The target is the DRBM domain of ribonuclease 3 from Azobacteroides pseudotrichonymphae genomovar. CFP2.

Target sequence: NFKSKLFEWCQKHKILLQFQTLENFTDNNRNVVFQIQALLNNHIAGIGIGYSKRESQQHASQMTWRKIRT

Starting nanobody, numbered sequentially: QVQLVESGGGLVQAGGSLRLSCAASGFTGDYIMEAWFRRAPGKEREFVAAIAWEGGRTYYTDSVKGRFTISRDHAKNTVSLQMNSLRPEDTAVYYCARLTYYDVNGYLQPRRYWGQGTRVTVSA

This is the structural model for those sequences.
């Protein structure tokens, strides 16, 4: 679980992890794709997408994890 | 100088097929996703399909699932939308979009780019 892994890493390194909704994609005023950004100490570190907020947070965490491990 | 250029629109009979292409140029670095949106006359622009850069997972609005397929060719830096079993309600201007990261002094900024659109008309 990338969200849990990222959270643990941030706690260990004293980094504030936040998730914030970006513009969602809609059809007939219904959200179809959620876009969520992950912030590390108030800086955008990754953006995720998904059919739900939960899925999008996982994707954002995965993208963030790739950046910090490289 | 970045540019997204759509092509492949036109007039087609209901039940027919069209393939839209989006050629990207001038972009550097990683991006987050590519997507197709459409705007029907008198309506707001709505989401159609997206493909994520990492992993290539695809997303579709319910009304096009099973009929439309989004795909990406990394070598040609193009994204395509194969539209099958077209219906009159698919009539719209179709727009290609790309969501990227833009690095400003170590800070990532999201940036979305739009093409100018290609018209698709589906006759009964």
């Amino acid at each position: 679980n990338f969200k849990s892994k990222l959270f643990e890493w941030c706690q260990k390194h004293k980094i504030l992890l936040q998730f914030q909704t970006l513009e969602n994609f809609t059809d007939n005023n219904r959200n179809v794709v959620f876009q969520i950004q992950a912030l590390l100490n108030n800086h955008i570190a990754g953006i995720g997408i998904g059919y739900s907020k939960r899925e999008s947070q996982q994707h954002a965490s995965q993208m963030t994890w790739r950046k910090i491990r490289t | 100088q970045v540019q997204l250029v759509e092509s492949g629109g036109g007039l087609v009979q209901a039940g027919g097929s069209l393939r839209l292409s989006c050629a990207a140029s001038g972009f550097t670095g990683d991006y987050i996703m590519e997507a197709w949106f459409r705007r029907a006359p008198g309506k707001e622009r709505e989401f159609v399909a997206a493909i994520a850069w990492e992993g290539g997972r695809t997303y579709y609005t319910d009304s096009v699932k099973g009929r439309f397929t989004i795909s990406r060719d990394h070598a040609k830096n193009t994204v395509s939308l194969q539209m099958n079993s077209l219906r009159p309600e698919d009539t719209a201007v179709y727009y290609c979009a790309r969501l990227t990261y833009y690095d400003v002094n170590g800070y990532l900024q999201p940036r979305r780019y739009w093409g100018q659109g290609t018209r698709v008309t589906v006759s009964a």

Every structure and binding outcome here is predicted rather than measured.

## Positions 54 and 57

Q: The binder's Glu54 and Arg57 form salt bridges with target Arg66 and Glu55, respectively. Does arginine in place of Glu54, with tyrosine in place of Arg57, raise predicted binding?

A: It doesn't; it lowers it sharply, leaving no reliable pose. Losing both charge pairs is a plausible cause. The starting design remains the parent, which only a better mutant replaces.

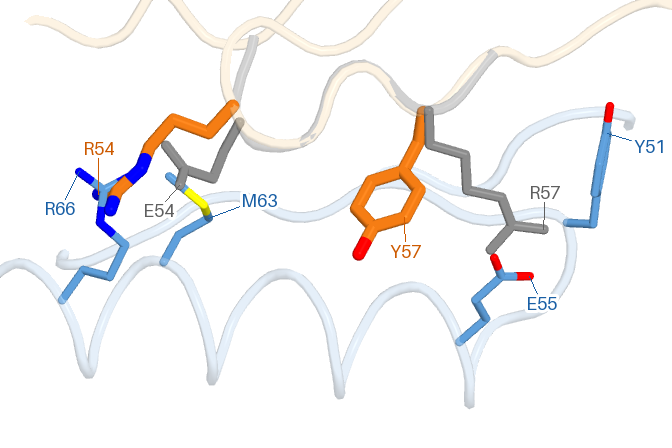
Arg54 and Tyr57 (orange) overlaid on the parent's side chains (gray), near target Glu55 and Arg66 (blue). Each close-up shows one of several predicted models, with close polar atoms joined by dashes; a bond that most other predictions lack is treated as absent in the text.

## Positions 54 and 108

Q: Binder Glu54 touches target Met63 and Arg66, while Leu108 grazes target Ile44 and Ala45. What's the predicted effect of aspartate in place of Glu54 and asparagine in place of Leu108?

A: Positive, and both carry forward. Asp54 keeps only the Met63 contact, but Asn108 rests against Ile44 and hydrogen-bonds to its backbone, which may outweigh the lost salt bridge.

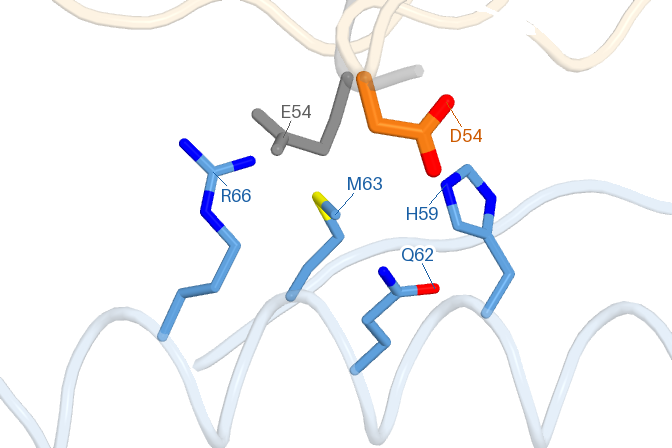
Aspartate in place of Glu54, near target Met63 and Arg66.

## Positions 57 and 59

Q: Binder Arg57 now hydrogen-bonds to target Gln62. Tyr59 bonds to target Glu55 and covers Val33, Ile49, Gly50 and Tyr51. Does methionine in place of Arg57, with arginine in place of Tyr59, compromise recognition?

A: Yes, predicted recognition suffers badly, with no dependable pose. Arginine probably suits that largely nonpolar patch poorly.

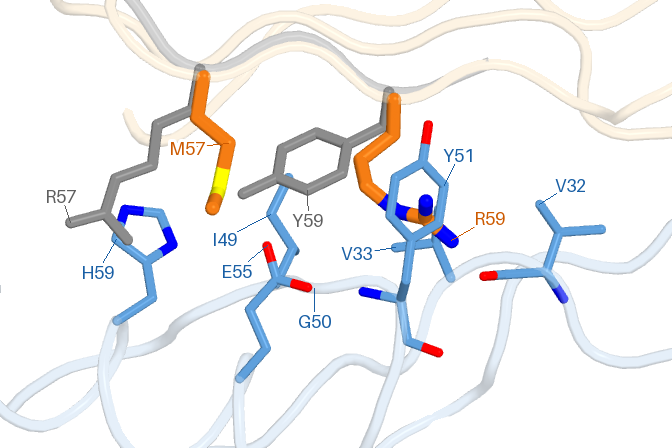
Met57 and Arg59 overlaid on the parent's pose, near target Ile49, Tyr51 and Glu55.

## Positions 32 and 59

Q: Binder Ile32 touches target Ile47, and Tyr59 covers the patch around target Ile49. Does proline in place of Ile32, with isoleucine in place of Tyr59, raise predicted binding?

A: No, it falls steeply. Both new residues keep their packing, but the hydrogen bond to target Glu55 disappears, as does a backbone bond between binder Phe47 and target Thr26. Those losses may matter.

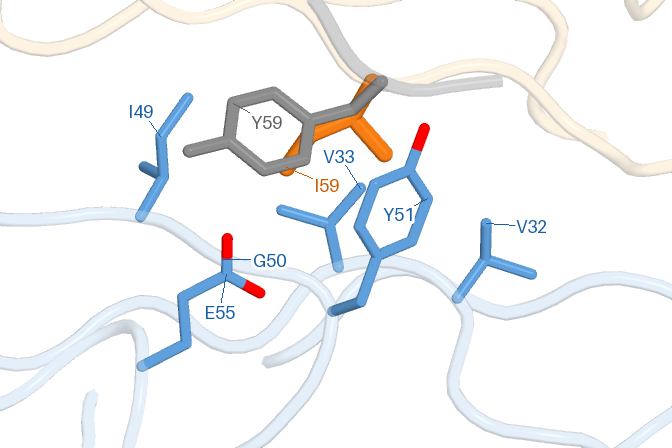
Isoleucine in place of Tyr59, near target Val33, Ile49 and Glu55.

## Positions 57 and 59 again

Q: Binder Arg57 and Tyr59 bond to target Gln62 and Glu55. How does lysine in place of Arg57, with arginine in place of Tyr59, affect modelled binding?

A: Very negatively, and no convincing pose emerges. Keeping the positive charge at 57 is no rescue, which casts suspicion on Arg59.

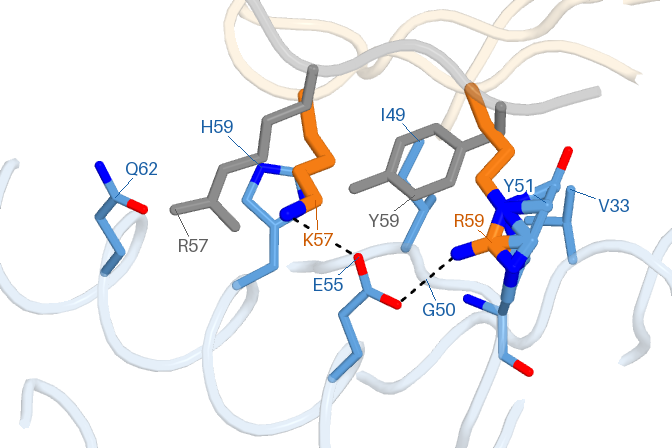
Substituted Lys57 and Arg59, near target Tyr51, Glu55 and Gln62.

## Position 59 alone

Q: Binder Tyr59 offers the target both a ring for packing and a hydroxyl for bonding. Does isoleucine in place of Tyr59 compromise recognition by itself?

A: Yes, severely, in the prediction. Ile59 touches the same patch but cannot bond to target Glu55, and binder Phe47 again loses its backbone bond. Binder Arg57 switches to Glu55 without repairing the damage. Hydrophobic contact alone seems insufficient.

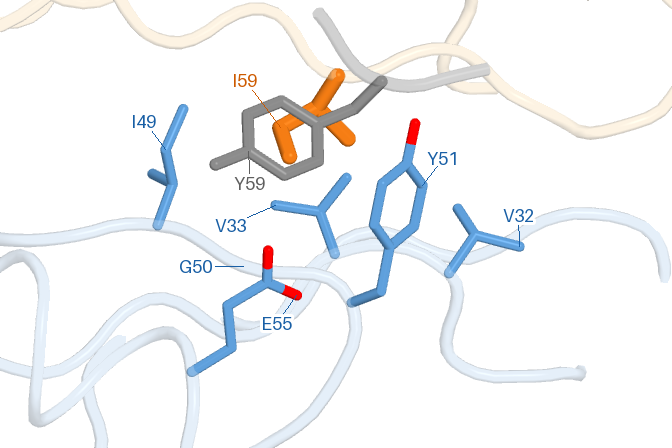
Isoleucine in place of Tyr59, beside target Ile49, Tyr51 and Glu55.

## Positions 52 and 106

Q: Binder Ala52 and Gly106 only brush target His59 and His43, respectively. Does serine in place of Ala52, with leucine in place of Gly106, raise predicted binding?

A: It doesn't; it lowers it. Ser52 still brushes His59, which binder Arg57 now contacts, and Leu106 finds no stable partner. These contacts don't explain the decline.

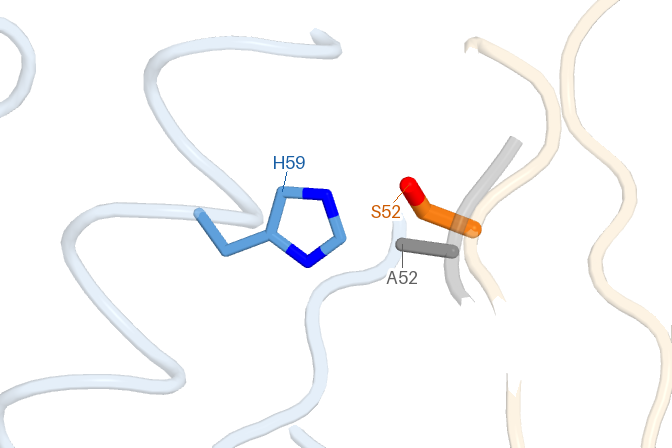
Serine in place of Ala52, near target His59.

## Positions 59 and 109

Q: Binder Tyr59 lies against the target's Ile49 patch, while Gln109 skims target Ile44. What's the predicted effect of histidine in place of Tyr59 and tryptophan in place of Gln109?

A: Strongly negative, with no trustworthy pose. Histidine may lack tyrosine's reach, though the bulky tryptophan could also contribute.

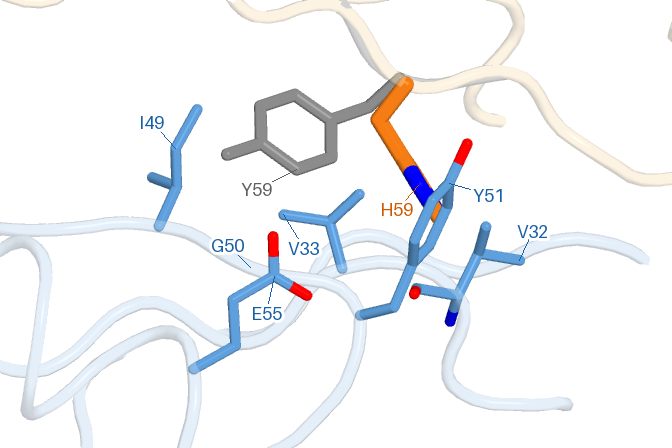
Histidine in place of Tyr59, overlaid on the parent's pose near target Ile49 and Glu55.

## Position 33

Q: Binder Met33 sits against target Phe25 and Ile49. Does isoleucine in place of Met33 compromise recognition?

A: No, predicted recognition improves, and this mutant becomes the parent. Ile33 keeps both contacts and adds target Gln35, while binder Arg57 gains target His59. A stiffer, branched hydrophobic side chain may fit these strands more snugly.

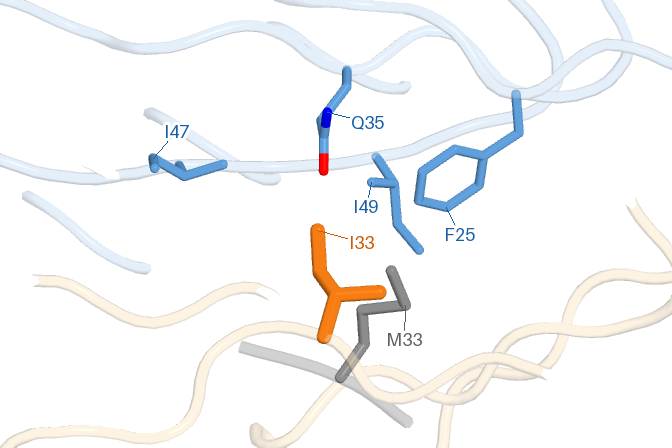
Isoleucine in place of Met33, near target Phe25, Gln35 and Ile49.

## Positions 57 and 101

Q: Binder Arg57 contacts target His59 and Gln62. Tyr101 touches target Ile44 and Ile47, bonding to the latter's backbone. Does leucine in place of Arg57, with alanine in place of Tyr101, raise predicted binding?

A: No, it drops heavily. Leu57 hardly reaches His59, and Ala101 retains only Ile47 packing. Shedding hydrogen bonds and buried surface together is the likely cost.

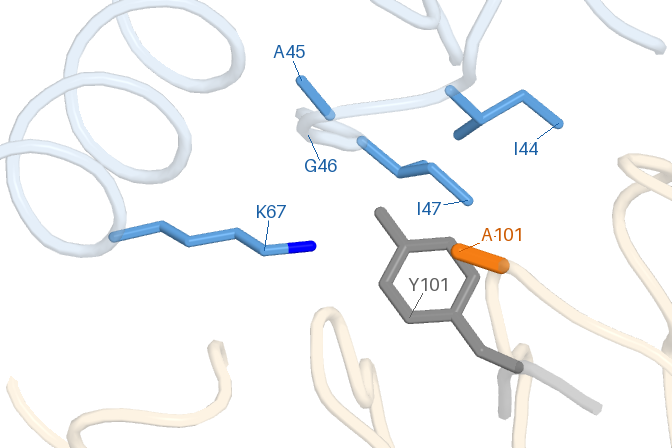
Alanine in place of Tyr101, near target Ile44 and Ile47.

## Position 59 with Ile33

Q: In this parent, Tyr59 bonds to both target Glu55 and the Ile49 backbone. What does isoleucine in place of Tyr59 do to modelled binding now?

A: It weakens it greatly. Ile59 loses both bonds and the contact with target Val33, again suggesting that tyrosine's length and hydroxyl matter.

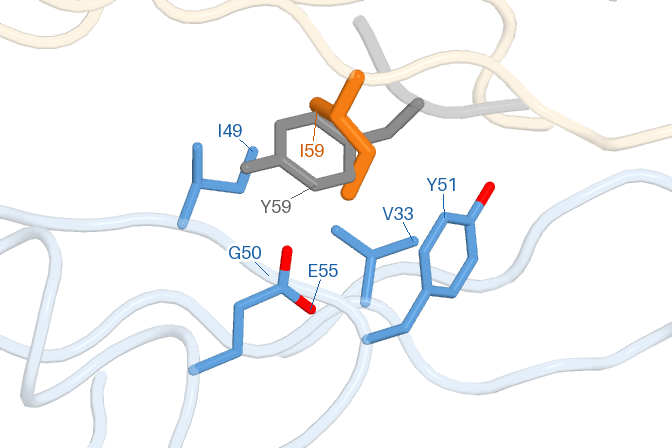
Isoleucine in place of Tyr59, with target Val33, Ile49 and Glu55.

## Positions 33 and 108

Q: Binder Ile33 meets target Phe25, Gln35 and Ile49, while Asn108 now just grazes target Ile44 and Lys67. Does glutamine in place of Ile33, with phenylalanine in place of Asn108, compromise recognition?

A: Yes, predicted recognition is far poorer, and the pose is uncertain. A polar amide may be unwelcome between Phe25 and Ile49, though Phe108 could share the blame.

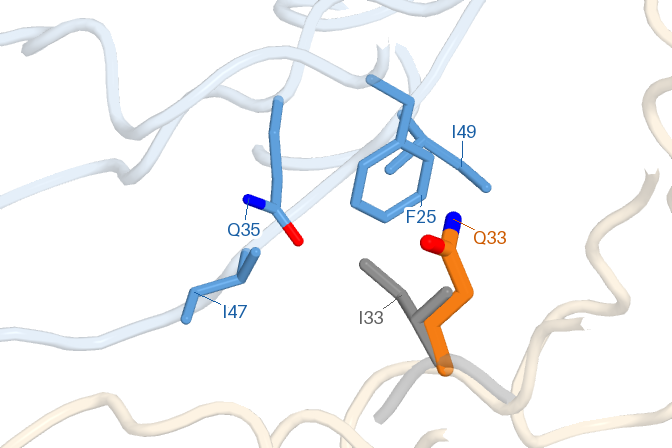
Glutamine in place of Ile33, overlaid on the parent's pose near target Phe25 and Ile49.

## Positions 50 and 107

Q: Binder Ala50 lightly touches target Phe25 and Ile49, and Tyr107 leans on target His43. Does tyrosine in place of Ala50, with isoleucine in place of Tyr107, raise predicted binding?

A: It doesn't; binding plunges, with no settled pose. Position 50 may have too little room for a ring.

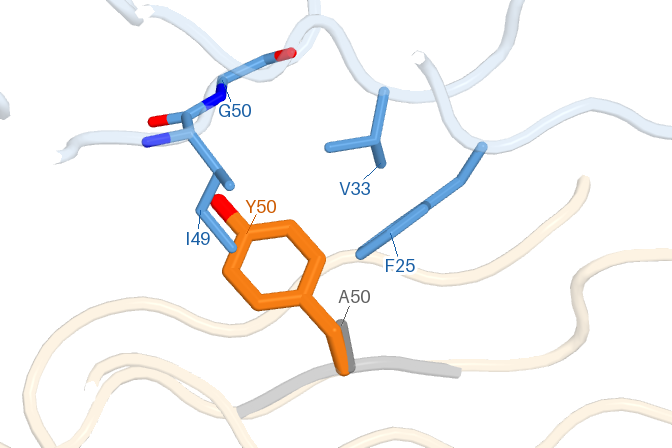
Tyrosine in place of Ala50, overlaid on the parent's pose near target Phe25 and Ile49.

## Positions 50 and 57

Q: Binder Ala50 borders target Phe25 and Ile49, while Arg57 engages target His59 and Gln62. What's the predicted effect of phenylalanine in place of Ala50 and histidine in place of Arg57?

A: Strongly negative, again without a reliable pose. Crowding at 50 would fit both aromatic mutants, although neither isolates it.

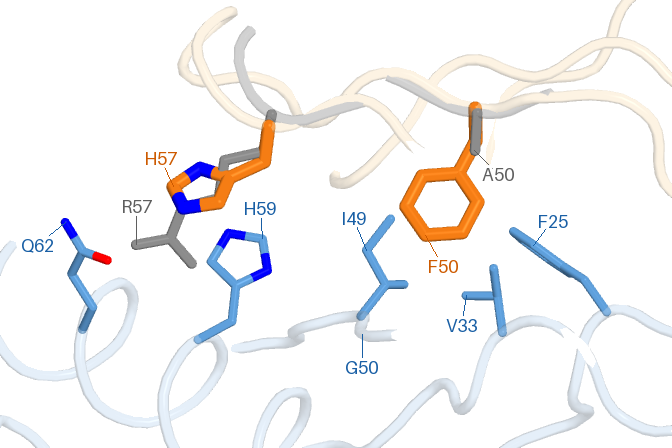
Phe50 and His57 overlaid on the parent's pose, near target Phe25, Ile49 and His59.

## Positions 101 and 112

Q: Binder Tyr101 contacts target Ile44 and bonds to the Ile47 backbone, while Arg112 rests on target Phe25. Does phenylalanine in place of Tyr101, with histidine in place of Arg112, compromise recognition?

A: No, predicted recognition improves, and both join the parent. Phe101 gives up the hydrogen bond but nestles against target Ile44, Gly46, Ile47 and Met63. His112 merely brushes target Gln35. Broader nonpolar packing may explain the gain, though neither substitution is tested alone.

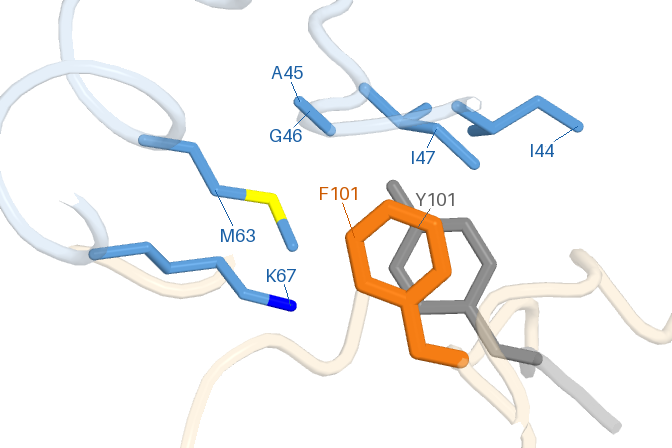
Phenylalanine in place of Tyr101, near target Ile44, Ile47 and Met63.

## Positions 53 and 112

Q: Binder Trp53 lies along target His59, Gln62 and Met63, bonding to His59 and the Ile47 backbone. His112 skims target Gln35. Does tyrosine in place of Trp53, with leucine in place of His112, raise predicted binding?

A: No, it falls sharply, leaving no credible pose. Tyrosine probably cannot bridge helix and strand as tryptophan does, though Leu112 may contribute.

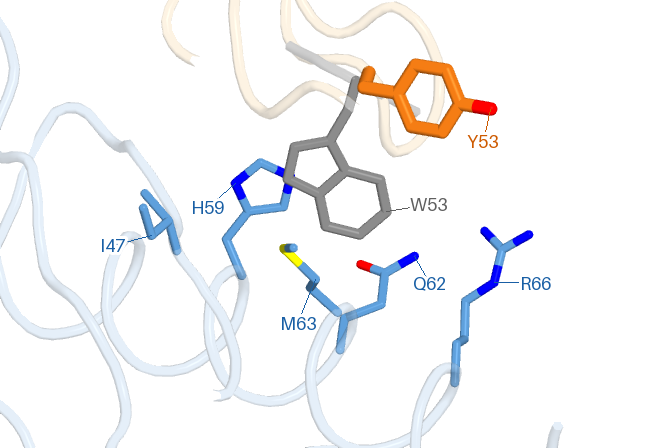
Tyrosine in place of Trp53, overlaid on the parent's pose near target Ile47, His59 and Met63.

## Positions 108 and 110

Q: Binder Asn108 bonds to target Lys67 and the Ile44 backbone, while Pro110 touches target Ile44 and Ile47. What's the predicted effect of histidine in place of Asn108 and serine in place of Pro110?

A: Negative. His108 trades those bonds for one to the target's Asn42 backbone, contacting Leu39, Asn42 and Ile44. Ser110 makes no lasting contact. The gains apparently fail to cover the losses.

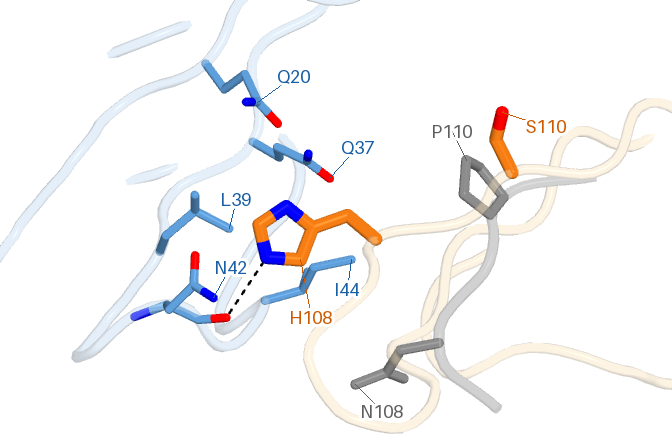
His108 and Ser110 with the parent overlaid on the new pose, near target Leu39, Asn42 and Ile44.

## What this target wants

The best design carries Ile33, Asp54, Phe101, Asn108 and His112. It has a confidently modelled interface and is predicted to bind far better than the starting nanobody.

Final sequence: QVQLVESGGGLVQAGGSLRLSCAASGFTGDYIIEAWFRRAPGKEREFVAAIAWDGGRTYYTDSVKGRFTISRDHAKNTVSLQMNSLRPEDTAVYYCARLTFYDVNGYNQPRHYWGQGTRVTVSA

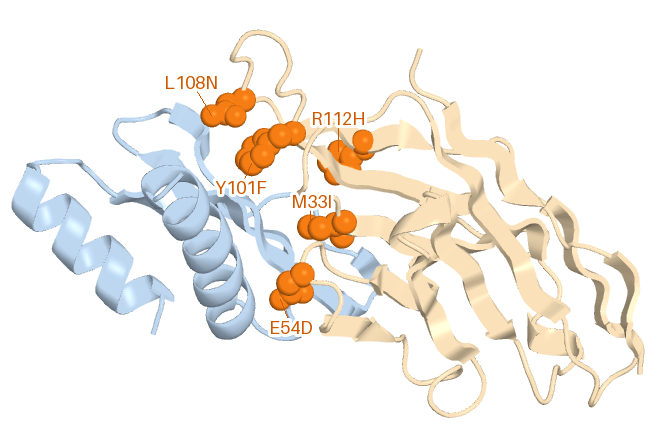
The final complex, with the target pale blue, the binder pale orange and substituted side chains as orange spheres.

The predictions favor hydrophobic cover for the target's strands. Binder Phe37 and Phe47 meet target Phe25, binder Ile33 meets target Ile49, and binder Phe101 and Pro110 cover target Ile44 and Ile47.

They also favor side chains that add hydrogen bonds. The clearest case is binder Tyr59, whose ring lies on a strand while its hydroxyl can reach target Glu55. Binder Trp53 and Arg57 against the target's helix, and Asn108 beside target Lys67, also look worth keeping, though that evidence comes from paired substitutions.

The predictions argue against replacing the binder's Tyr59 and, more tentatively, against a ring at 50, a polar residue at 33 or a small one at 101.